# Antibody Fv variants against yeast DSS4

The target is protein DSS4 from Saccharomyces cerevisiae: MSKATCSFEGCHSAVITINDDNIINLPEQVHSEFKLLENRTMRDATPSESNFLVVPDVWDFDNVGVSREIPSSILGDLSDKSDFVFEYGNSSWKIKKCLKYLICADCDKGPIGIICKVQDQTKNEERVLHLLSLRSLQIMGRN

The starting Fv, numbered sequentially along each chain: VH: QVQLQESGPGLVKPSQTLSLTCSFSGFSISTSGLAAGWIRQPSGKGLEWLAYIDSKDKKYYNPSLKSRLTISKDTSKNQVSLKITSVTAADTAVYFCARENVGLLDYWGQGTLVTVSS VL: DIQMTQSTSSLSASVGDRVTITCRASQRIDNWLAWYQQKPGKAVKLLIYYAIVLQSGVPSRFSGSGSGTDYTLTISSLQQEDFATYFCQQIIGGPITFGQGTKLEIK

Computed backbone of the complex, before any changes:
Amino acid sequence: MSKATCSFEGCHSAVITINDDNIINLPEQVHSEFKLLENRTMRDATPSESNFLVVPDVWDFDNVGVSREIPSSILGDLSDKSDFVFEYGNSSWKIKKCLKYLICADCDKGPIGIICKVQDQTKNEERVLHLLSLRSLQIMGRN
Amino acid sequence: QVQLQESGPGLVKPSQTLSLTCSFSGFSISTSGLAAGWIRQPSGKGLEWLAYIDSKDKKYYNPSLKSRLTISKDTSKNQVSLKITSVTAADTAVYFCARENVGLLDYWGQGTLVTVSS
Amino acid sequence: DIQMTQSTSSLSASVGDRVTITCRASQRIDNWLAWYQQKPGKAVKLLIYYAIVLQSGVPSRFSGSGSGTDYTLTISSLQQEDFATYFCQQIIGGPITFGQGTKLEIK
């Protein structure tokens, strides 16, 4: 079972056990749009895809935090020109809004992901999902 | 199963210090990402947040009350405590402890009444 | 601080009714809102978070809606056990603040 862990030296806290069925791909621009942390030690070792883990239930994290301070700006609506679409659970979802950033609760480093409102592209259905950036983390594999 | 239990004095005289303890079972207050804290409710009124303490011992206080509040935890006993100094009748309330995770108060105790009376 | 307002302090209804309870924030909080159920002598229960997400174990007759500053809790078909006081809470940050509560009573 693979685990996503904090990438910072002296931390390495387990964030979540990876469910491979919940890995999605997003355009490379996602990192610049949301200014997500880049794990430099893994930059050249992985494909240039933006792989994310969908965590539908916030209670499944081993270690995650959010800021308790009111953000200096509410993280914004994406423009209609942003086309951050992904496949999950046999549906196609578009990211409509970043609600908050995810951080490591032990060391406060990040952002390592986003909490976002997403919309089903064929239905008028919205959800809130937690998207964890695997490029922001260290992946620890076991048999 | 997660359970929280408040313990308090029931009756406190004005100007004294009110001390409360919350005991937790079904999880450790040392668990990364969790916090525990206190909310109170005067009779017939709304809820007022008092304080949190997180897994790294960082403390968060309601700014309007912070000069009177001290929150602490004892990880060996799996307990969180709150002290409120210089109490008055305005401090009469039901006191709840609650667990906070990612900004959400997912588990609460059933509350303990504290009356401030001369 | 962000103030939360529940303008209705009490509401009478009968079993089977559709009930709505409203909550307004003093500034934009964008889904960072939770709903709680309180019964006397009982632990307060989280019902809904992120304005729209139903907590595990909460009956599907409960739902949340709203955006920006205005939010609504809906009970689609009221049951006997639903008579309680309901509070909203902003969860965006800063000092935690709650609405004043709306007591739902048997008509």

All structures here are computed, and the effects on binding are estimates that no experiment has checked.

## L:G93S

L:G93S, in CDR-L3, comes out behind the starting design in the prediction (H: and L: mark the heavy and light chains; target residues have no prefix). The glycine grazes R68, E69 and I70, whereas serine brushes only R68. H:Y60 trades packing against R68 for a hydrogen bond, and H:E100 loses its salt bridge to that arginine, which may be the costly part. The starting design remains the template, the best so far and the basis for the next mutant.

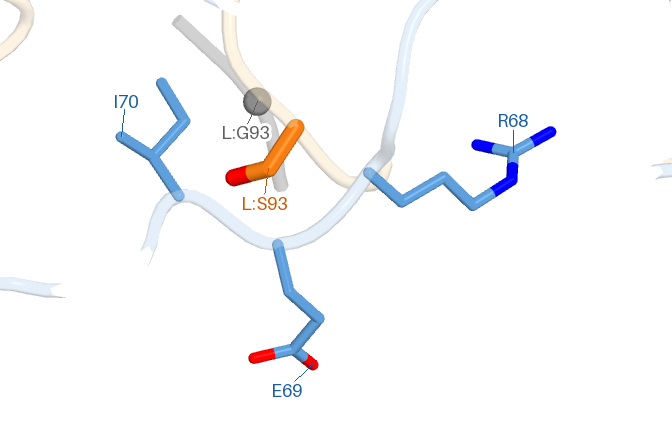
L:G93S beside R68, E69 and I70, with the old side chain gray, the new one orange and target residues blue. Only one of the repeated predictions is pictured each time, with dashes for its possible hydrogen bonds; the text goes by what most predictions agree on, which may be fewer bonds.

## H:S32A+L:G94D

Predicted affinity is probably lower for H:S32A+L:G94D. In CDR-H1, serine touches N63 and hydrogen-bonds to D106, while alanine simply rests against A105 and D106. In CDR-L3, aspartate replaces glycine's backbone hydrogen bond to R68 with a salt bridge. Either lost hydrogen bond could matter, and the template stays.

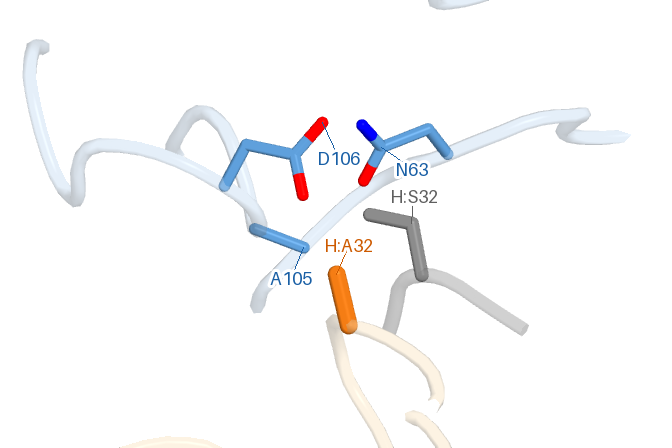
H:S32A with N63, A105 and D106.

## H:S30N+H:N101E

H:S30N+H:N101E is predicted to destabilize the complex severely. H:S30 in CDR-H1 has no consistent target contact, while H:N101 in CDR-H3 lies against W59. The mutant cannot be placed reliably, so its contacts are unknown. A carboxylate may be unwelcome against that tryptophan, but the pair does not isolate it.

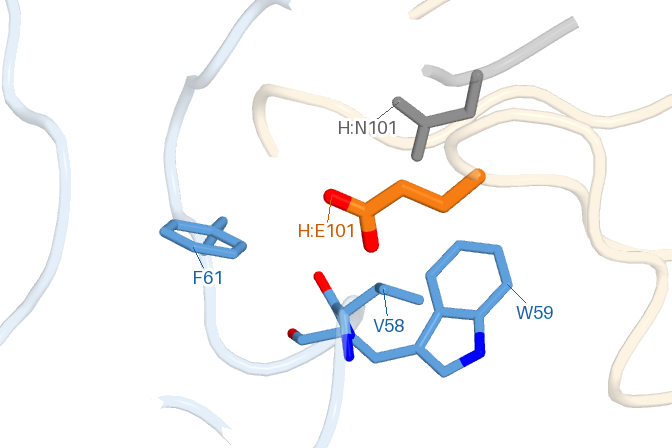
H:N101E near V58, W59 and F61.

## H:K56M+L:Q55F

H:K56M+L:Q55F falls far behind in the prediction, with no dependable binding mode. In the template, H:K56 of CDR-H2 pairs with D108 and hydrogen-bonds to the A105 backbone, and L:Q55 of CDR-L2 hydrogen-bonds to W59. Two nonpolar replacements cannot reproduce these bonds, which plausibly explains the drop.

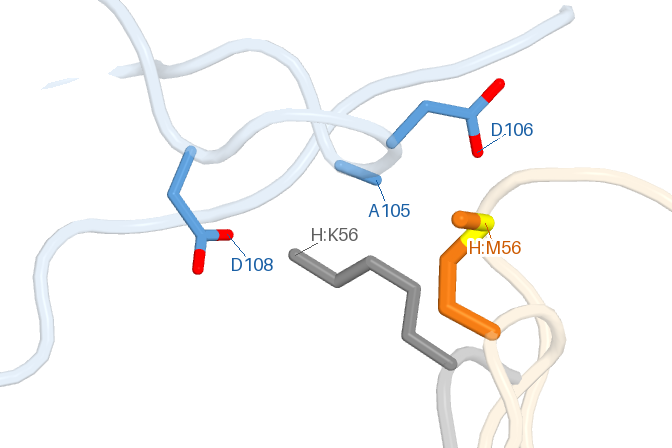
H:K56M beside A105, D106 and D108.

## H:N101I+L:Q55M+L:G94F

With H:N101I+L:Q55M+L:G94F, predicted affinity is lower. Isoleucine and methionine both keep contact with W59, but the glutamine's hydrogen bond goes, and H:D106 makes one instead. Phenylalanine leans on E69 and gives up the backbone bond to R68. The added hydrophobic surface apparently does not repay what is lost.

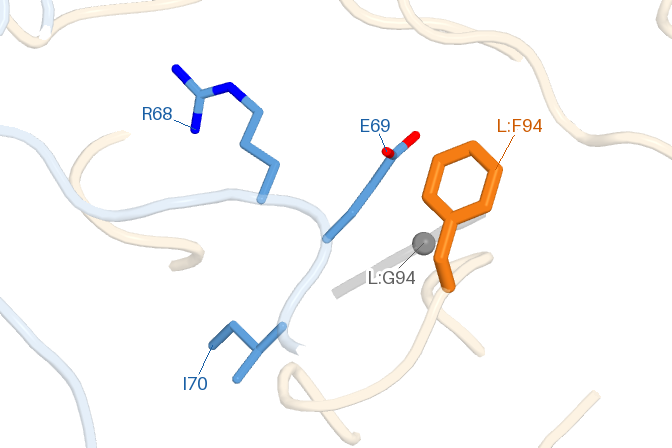
L:G94F alongside R68, E69 and I70.

## H:S32A+L:W32L

H:S32A+L:W32L comes out far ahead in the prediction and becomes the template. In CDR-L1, tryptophan contacts L99, K100 and I115 and hydrogen-bonds to the L99 backbone. Leucine gives up that bond and I115, keeps L99 and K100, and reaches V128. Nearby, L:D30 gains a salt bridge to K117 as L:N31 loses its hydrogen bond there. The alanine again meets A105 and D106.

A smaller aliphatic side chain may fit these target strands better. Since the alanine also appeared in a mutant that probably lost ground, leucine is the likelier contributor, although neither change is tested alone.

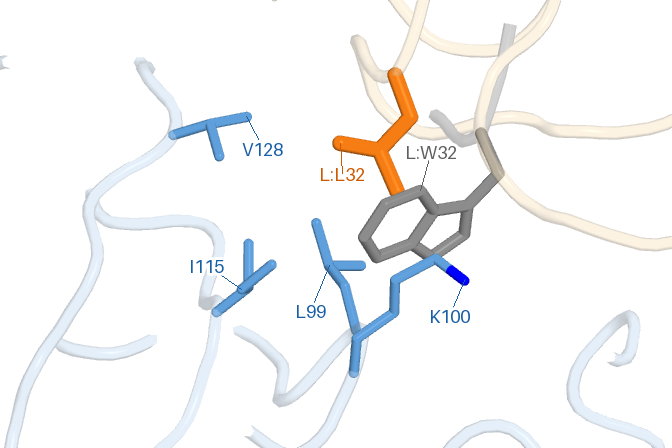
L:W32L among L99, K100, I115 and V128.

## H:V102R

H:V102R leaves predicted affinity about the same. This CDR-H3 valine touches only V58, whereas arginine extends to V64 and V66 and hydrogen-bonds to the F61 backbone. The cost of partly burying a charge may offset those gains, and L:L46 also loses contact with W59. The template keeps valine.

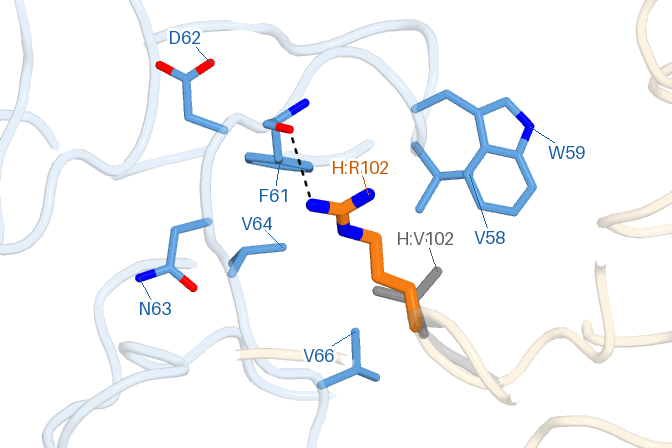
H:V102R with V58, W59 and the loop residues F61, V64 and V66.

## L:Y49W+L:I91D

L:Y49W+L:I91D is predicted to destabilize the complex. The framework tyrosine covers V58 and W59, but tryptophan shifts to D57 and V58. In CDR-L3, aspartate turns a glancing contact with K100 into a salt bridge and a backbone hydrogen bond. These gains seem outweighed, perhaps by the reduced cover on W59 and the loss of the bridge from H:E100 to R68.

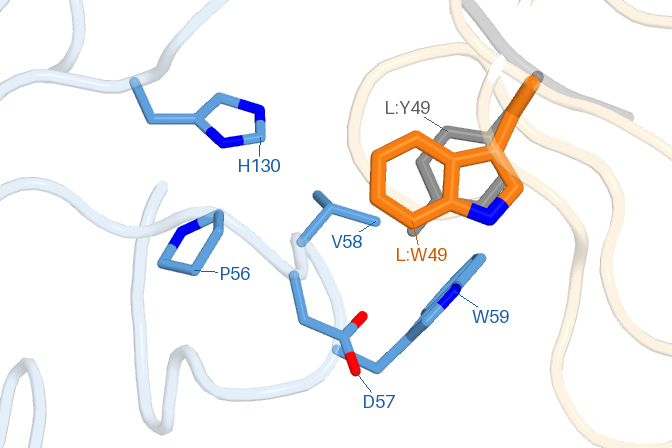
L:Y49W near D57, V58, W59 and H130.

## H:K56N+H:V102T+L:L32W

Predicted affinity is much lower for H:K56N+H:V102T+L:L32W, and no trustworthy pose emerges. The mutant removes the charge that pairs with D108, puts a hydroxyl where valine meets V58, and restores the bulky tryptophan beside L99 and K100. The reversion is a reasonable suspect, but the blame cannot be divided.

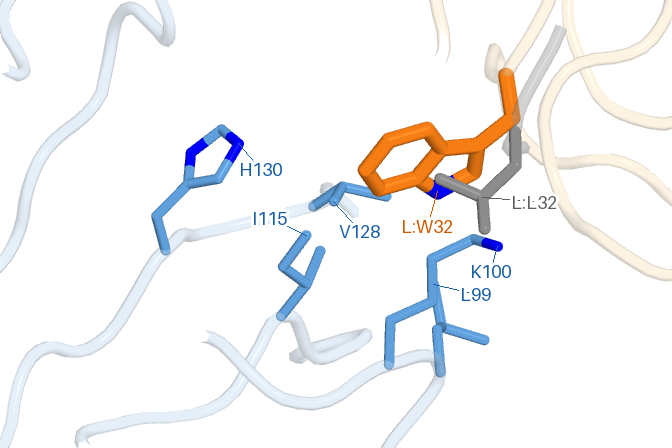
L:L32W with L99, K100, I115, V128 and H130.

## L:G94D

On its own, L:G94D comes out behind in the prediction. A salt bridge to R68 again replaces the bond between the two backbones. Elsewhere, H:K58 gains a bridge to E69, while H:K56 loses its own to D108. In this setting, the new ion pairs apparently do not make up for the interactions they displace.

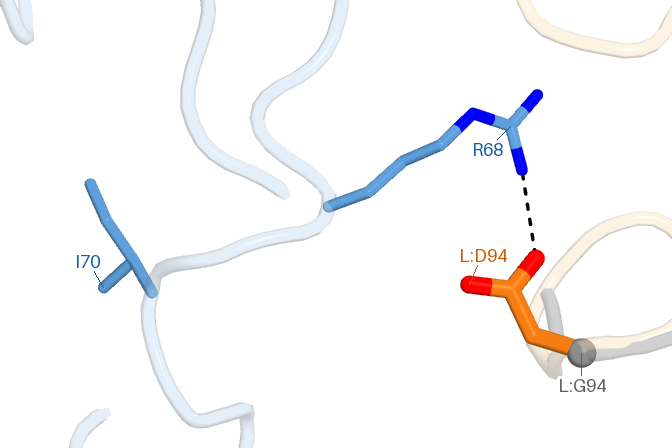
L:G94D beside R68 and I70.

## H:K56N+H:E100R+L:D30Y

H:K56N+H:E100R+L:D30Y is roughly level in the prediction, but docks differently. The original residues form salt bridges with D108, with R68, and with K97 and K117, respectively. Now asparagine has no lasting contact, arginine pairs with D57 and lies against W59, and tyrosine meets G65 and A105 while its backbone bonds to that of V66. The old charges may therefore help set the orientation. The template is retained.

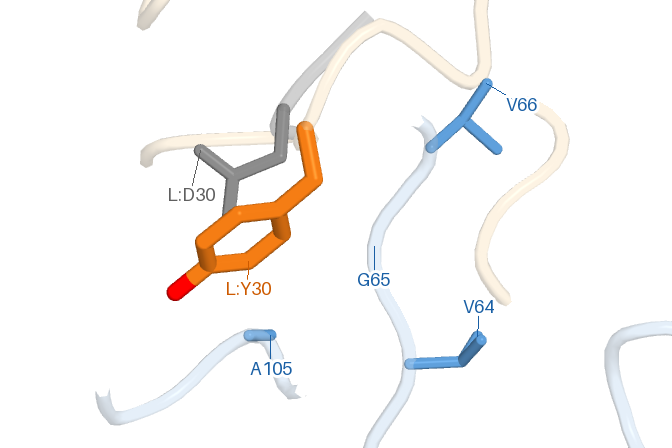
L:D30Y with V64, G65, V66 and A105, the old binder superposed on the new pose.

## H:V102R+L:G93S+L:G94D

H:V102R+L:G93S+L:G94D has slightly higher predicted affinity, and all three changes enter the template. Where valine touches only V58, arginine lies along V58, W59, F61 and V64 and hydrogen-bonds to the backbones of V58, F61 and D62. A guanidinium group suits the exposed carbonyls where a helix gives way to a loop. Serine keeps only glycine's faint contact with K100, and aspartate exchanges the backbone bond to R68 for a salt bridge.

Singly, these changes were neutral or unfavorable, though the serine was tested on an earlier template. The small gain thus seems to depend on the combination, perhaps through better seating of the arginine.

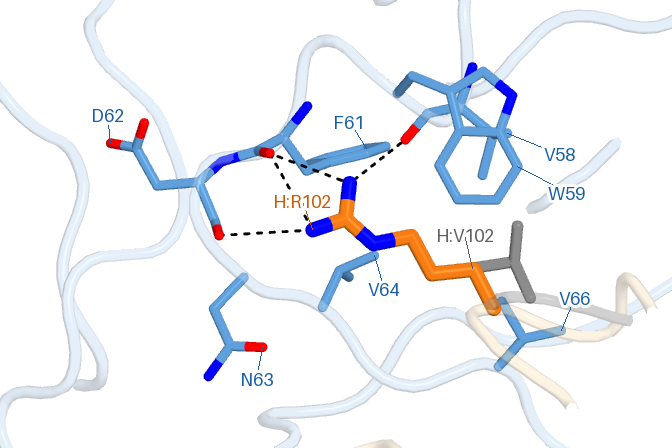
H:V102R against V58, W59, F61, D62 and V64.

## H:G33W+L:R28Y

The prediction is essentially unchanged by H:G33W+L:R28Y, so neither change is kept. In CDR-H1, glycine only skims A105, while tryptophan reaches D62 and N63. In CDR-L1, tyrosine makes no steady contact, removing both arginine's bridge to D77 and its like-charge proximity to K97 and K117. H:R102 also shifts from W59 toward V66. Gains and losses may simply cancel.

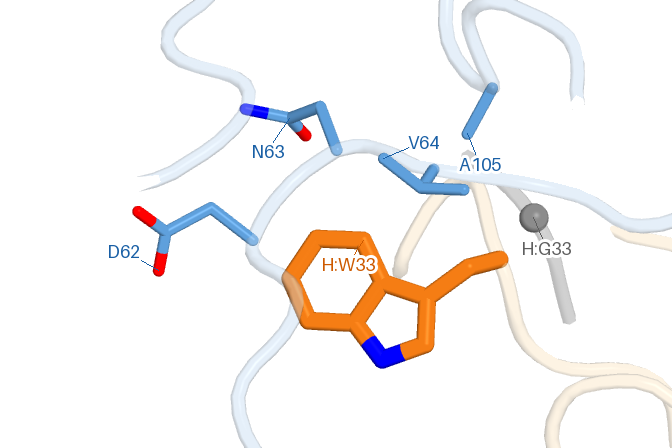
H:G33W near D62, N63, V64 and A105.

## H:K56R

H:K56R makes no appreciable difference to predicted affinity. Arginine preserves the salt bridge to D108 and the bond to the D106 backbone, loses the bond to A105, and touches C107. Either long cation seems to suit this acidic loop, and lysine stays in the template.

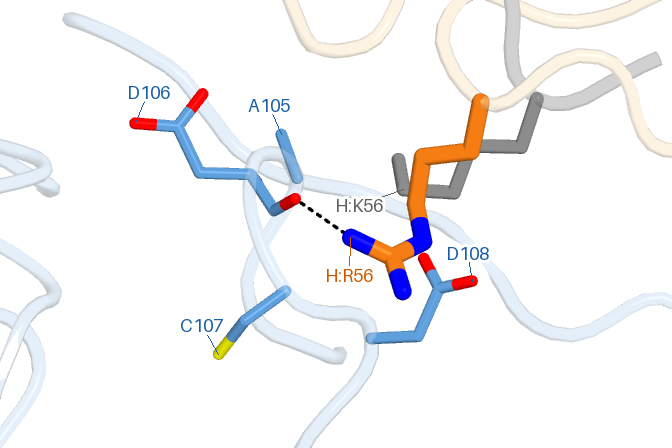
H:K56R beside A105, D106, C107 and D108.

## H:Y60W+H:L104W+H:D106Y

H:Y60W+H:L104W+H:D106Y is predicted to destabilize the complex greatly. Tryptophan at H:60 in CDR-H2 still lies against R68, and tyrosine at H:106 in CDR-H3 still meets W59. However, tryptophan at H:104 loses leucine's contact with W59, and H:A32 comes away from A105 and the target's D106. The combined bulk may keep the heavy chain from seating properly.

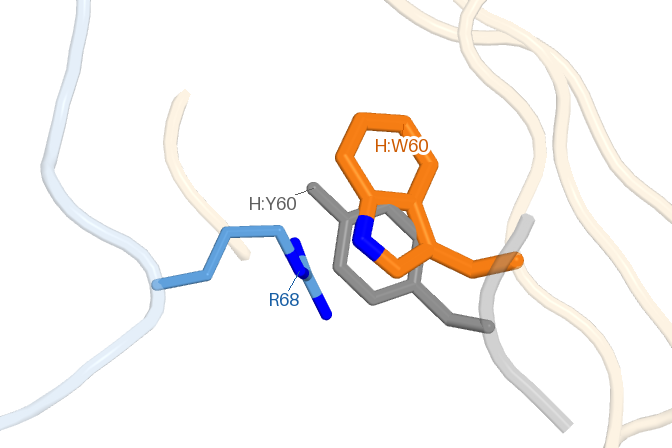
H:Y60W next to R68.

## H:A32F+L:I91V

H:A32F+L:I91V lands far behind in the prediction. Phenylalanine contacts N63 and D106 in place of alanine's A105 and D106, and valine makes a backbone hydrogen bond to K100, which isoleucine only brushes. H:E100 loses its bridge to R68, and H:R102 its bond to V58. Crowding by the ring is a plausible cause, though the valine may contribute.

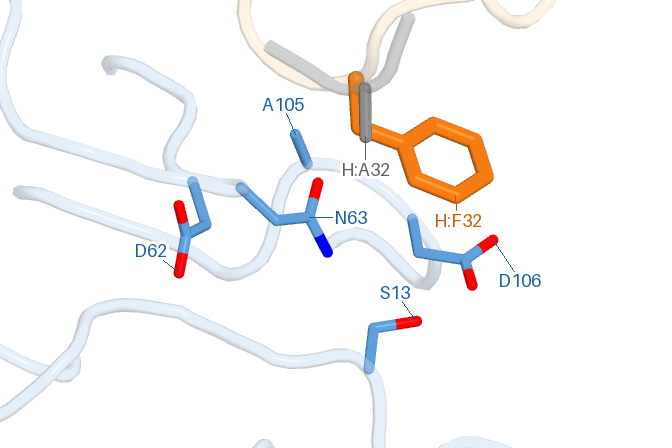
H:A32F with N63, A105 and D106, the old binder superposed on the new pose.

## H:R102I+L:Q55M

For H:R102I+L:Q55M, predicted affinity is lower. Isoleucine touches V58 and V66 but cannot donate arginine's hydrogen bonds to the target backbone. Methionine likewise rests on W59 without glutamine's hydrogen bond. Both changes exchange directed polar interactions for plain packing, and either could account for the loss.

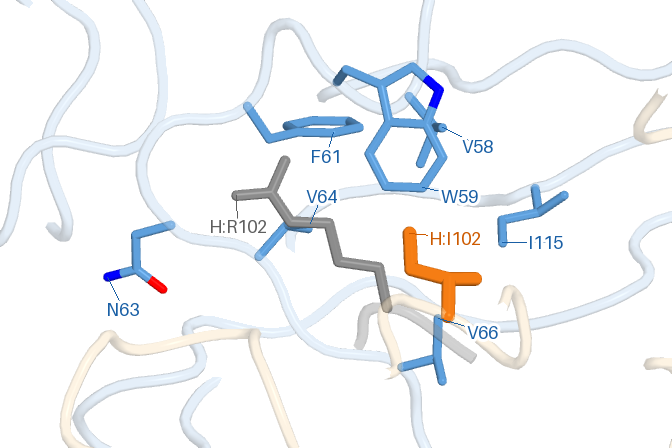
H:R102I among V58, W59, F61, V64 and V66.

## H:A35L

H:A35L comes out slightly ahead in the prediction and is kept. This CDR-H1 alanine has no regular contact with the target, and leucine only just reaches R68. The contacts do not really explain the gain.

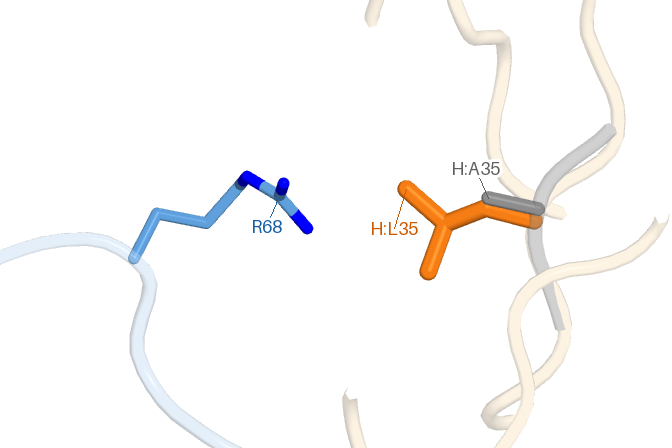
H:A35L near R68.

## The design with H:S32A+H:A35L+H:V102R+L:W32L+L:G93S+L:G94D

The best design of the series has far higher predicted affinity than the start, and a confidently modelled interface: VH: QVQLQESGPGLVKPSQTLSLTCSFSGFSISTAGLLAGWIRQPSGKGLEWLAYIDSKDKKYYNPSLKSRLTISKDTSKNQVSLKITSVTAADTAVYFCARENRGLLDYWGQGTLVTVSS VL: DIQMTQSTSSLSASVGDRVTITCRASQRIDNLLAWYQQKPGKAVKLLIYYAIVLQSGVPSRFSGSGSGTDYTLTISSLQQEDFATYFCQQIISDPITFGQGTKLEIK

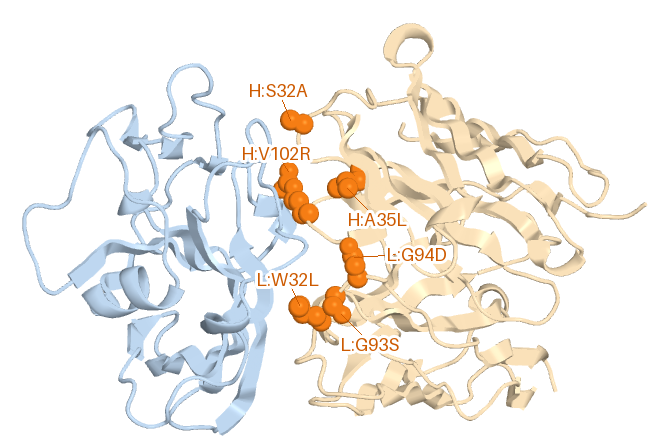
The whole final complex, with the target pale blue, the binder pale orange and side chains that differ from the start as orange spheres.

The predictions favor a binder that surrounds the helical V58 and W59 with both packing and hydrogen bonds. H:N101, H:L104, H:D106 and L:Y49 enclose W59, L:Q55 hydrogen-bonds to it, and H:R102 engages the neighboring backbone. That arginine comes out ahead only together with L:S93 and L:D94. On the strands, the preference is for a medium-sized aliphatic residue at L:32, against L99, K100 and V128, with L:Y50 meeting V128 and H130. The largest predicted gain pairs this leucine with a small alanine at H:32.

Around these patches, the favored pose matches charges: lysine or arginine at H:56 for D108, acidic H:E100 and L:D94 for R68, and L:D30 for K97 and K117.

The predictions disfavor mutants that put nonpolar residues at H:56 or L:55, an acid at H:101, or large rings at H:32, H:104 or L:32, although all of that evidence comes from combined changes. They also caution against judging a change by one new salt bridge, since its value depends on what the rest of the interface gives up.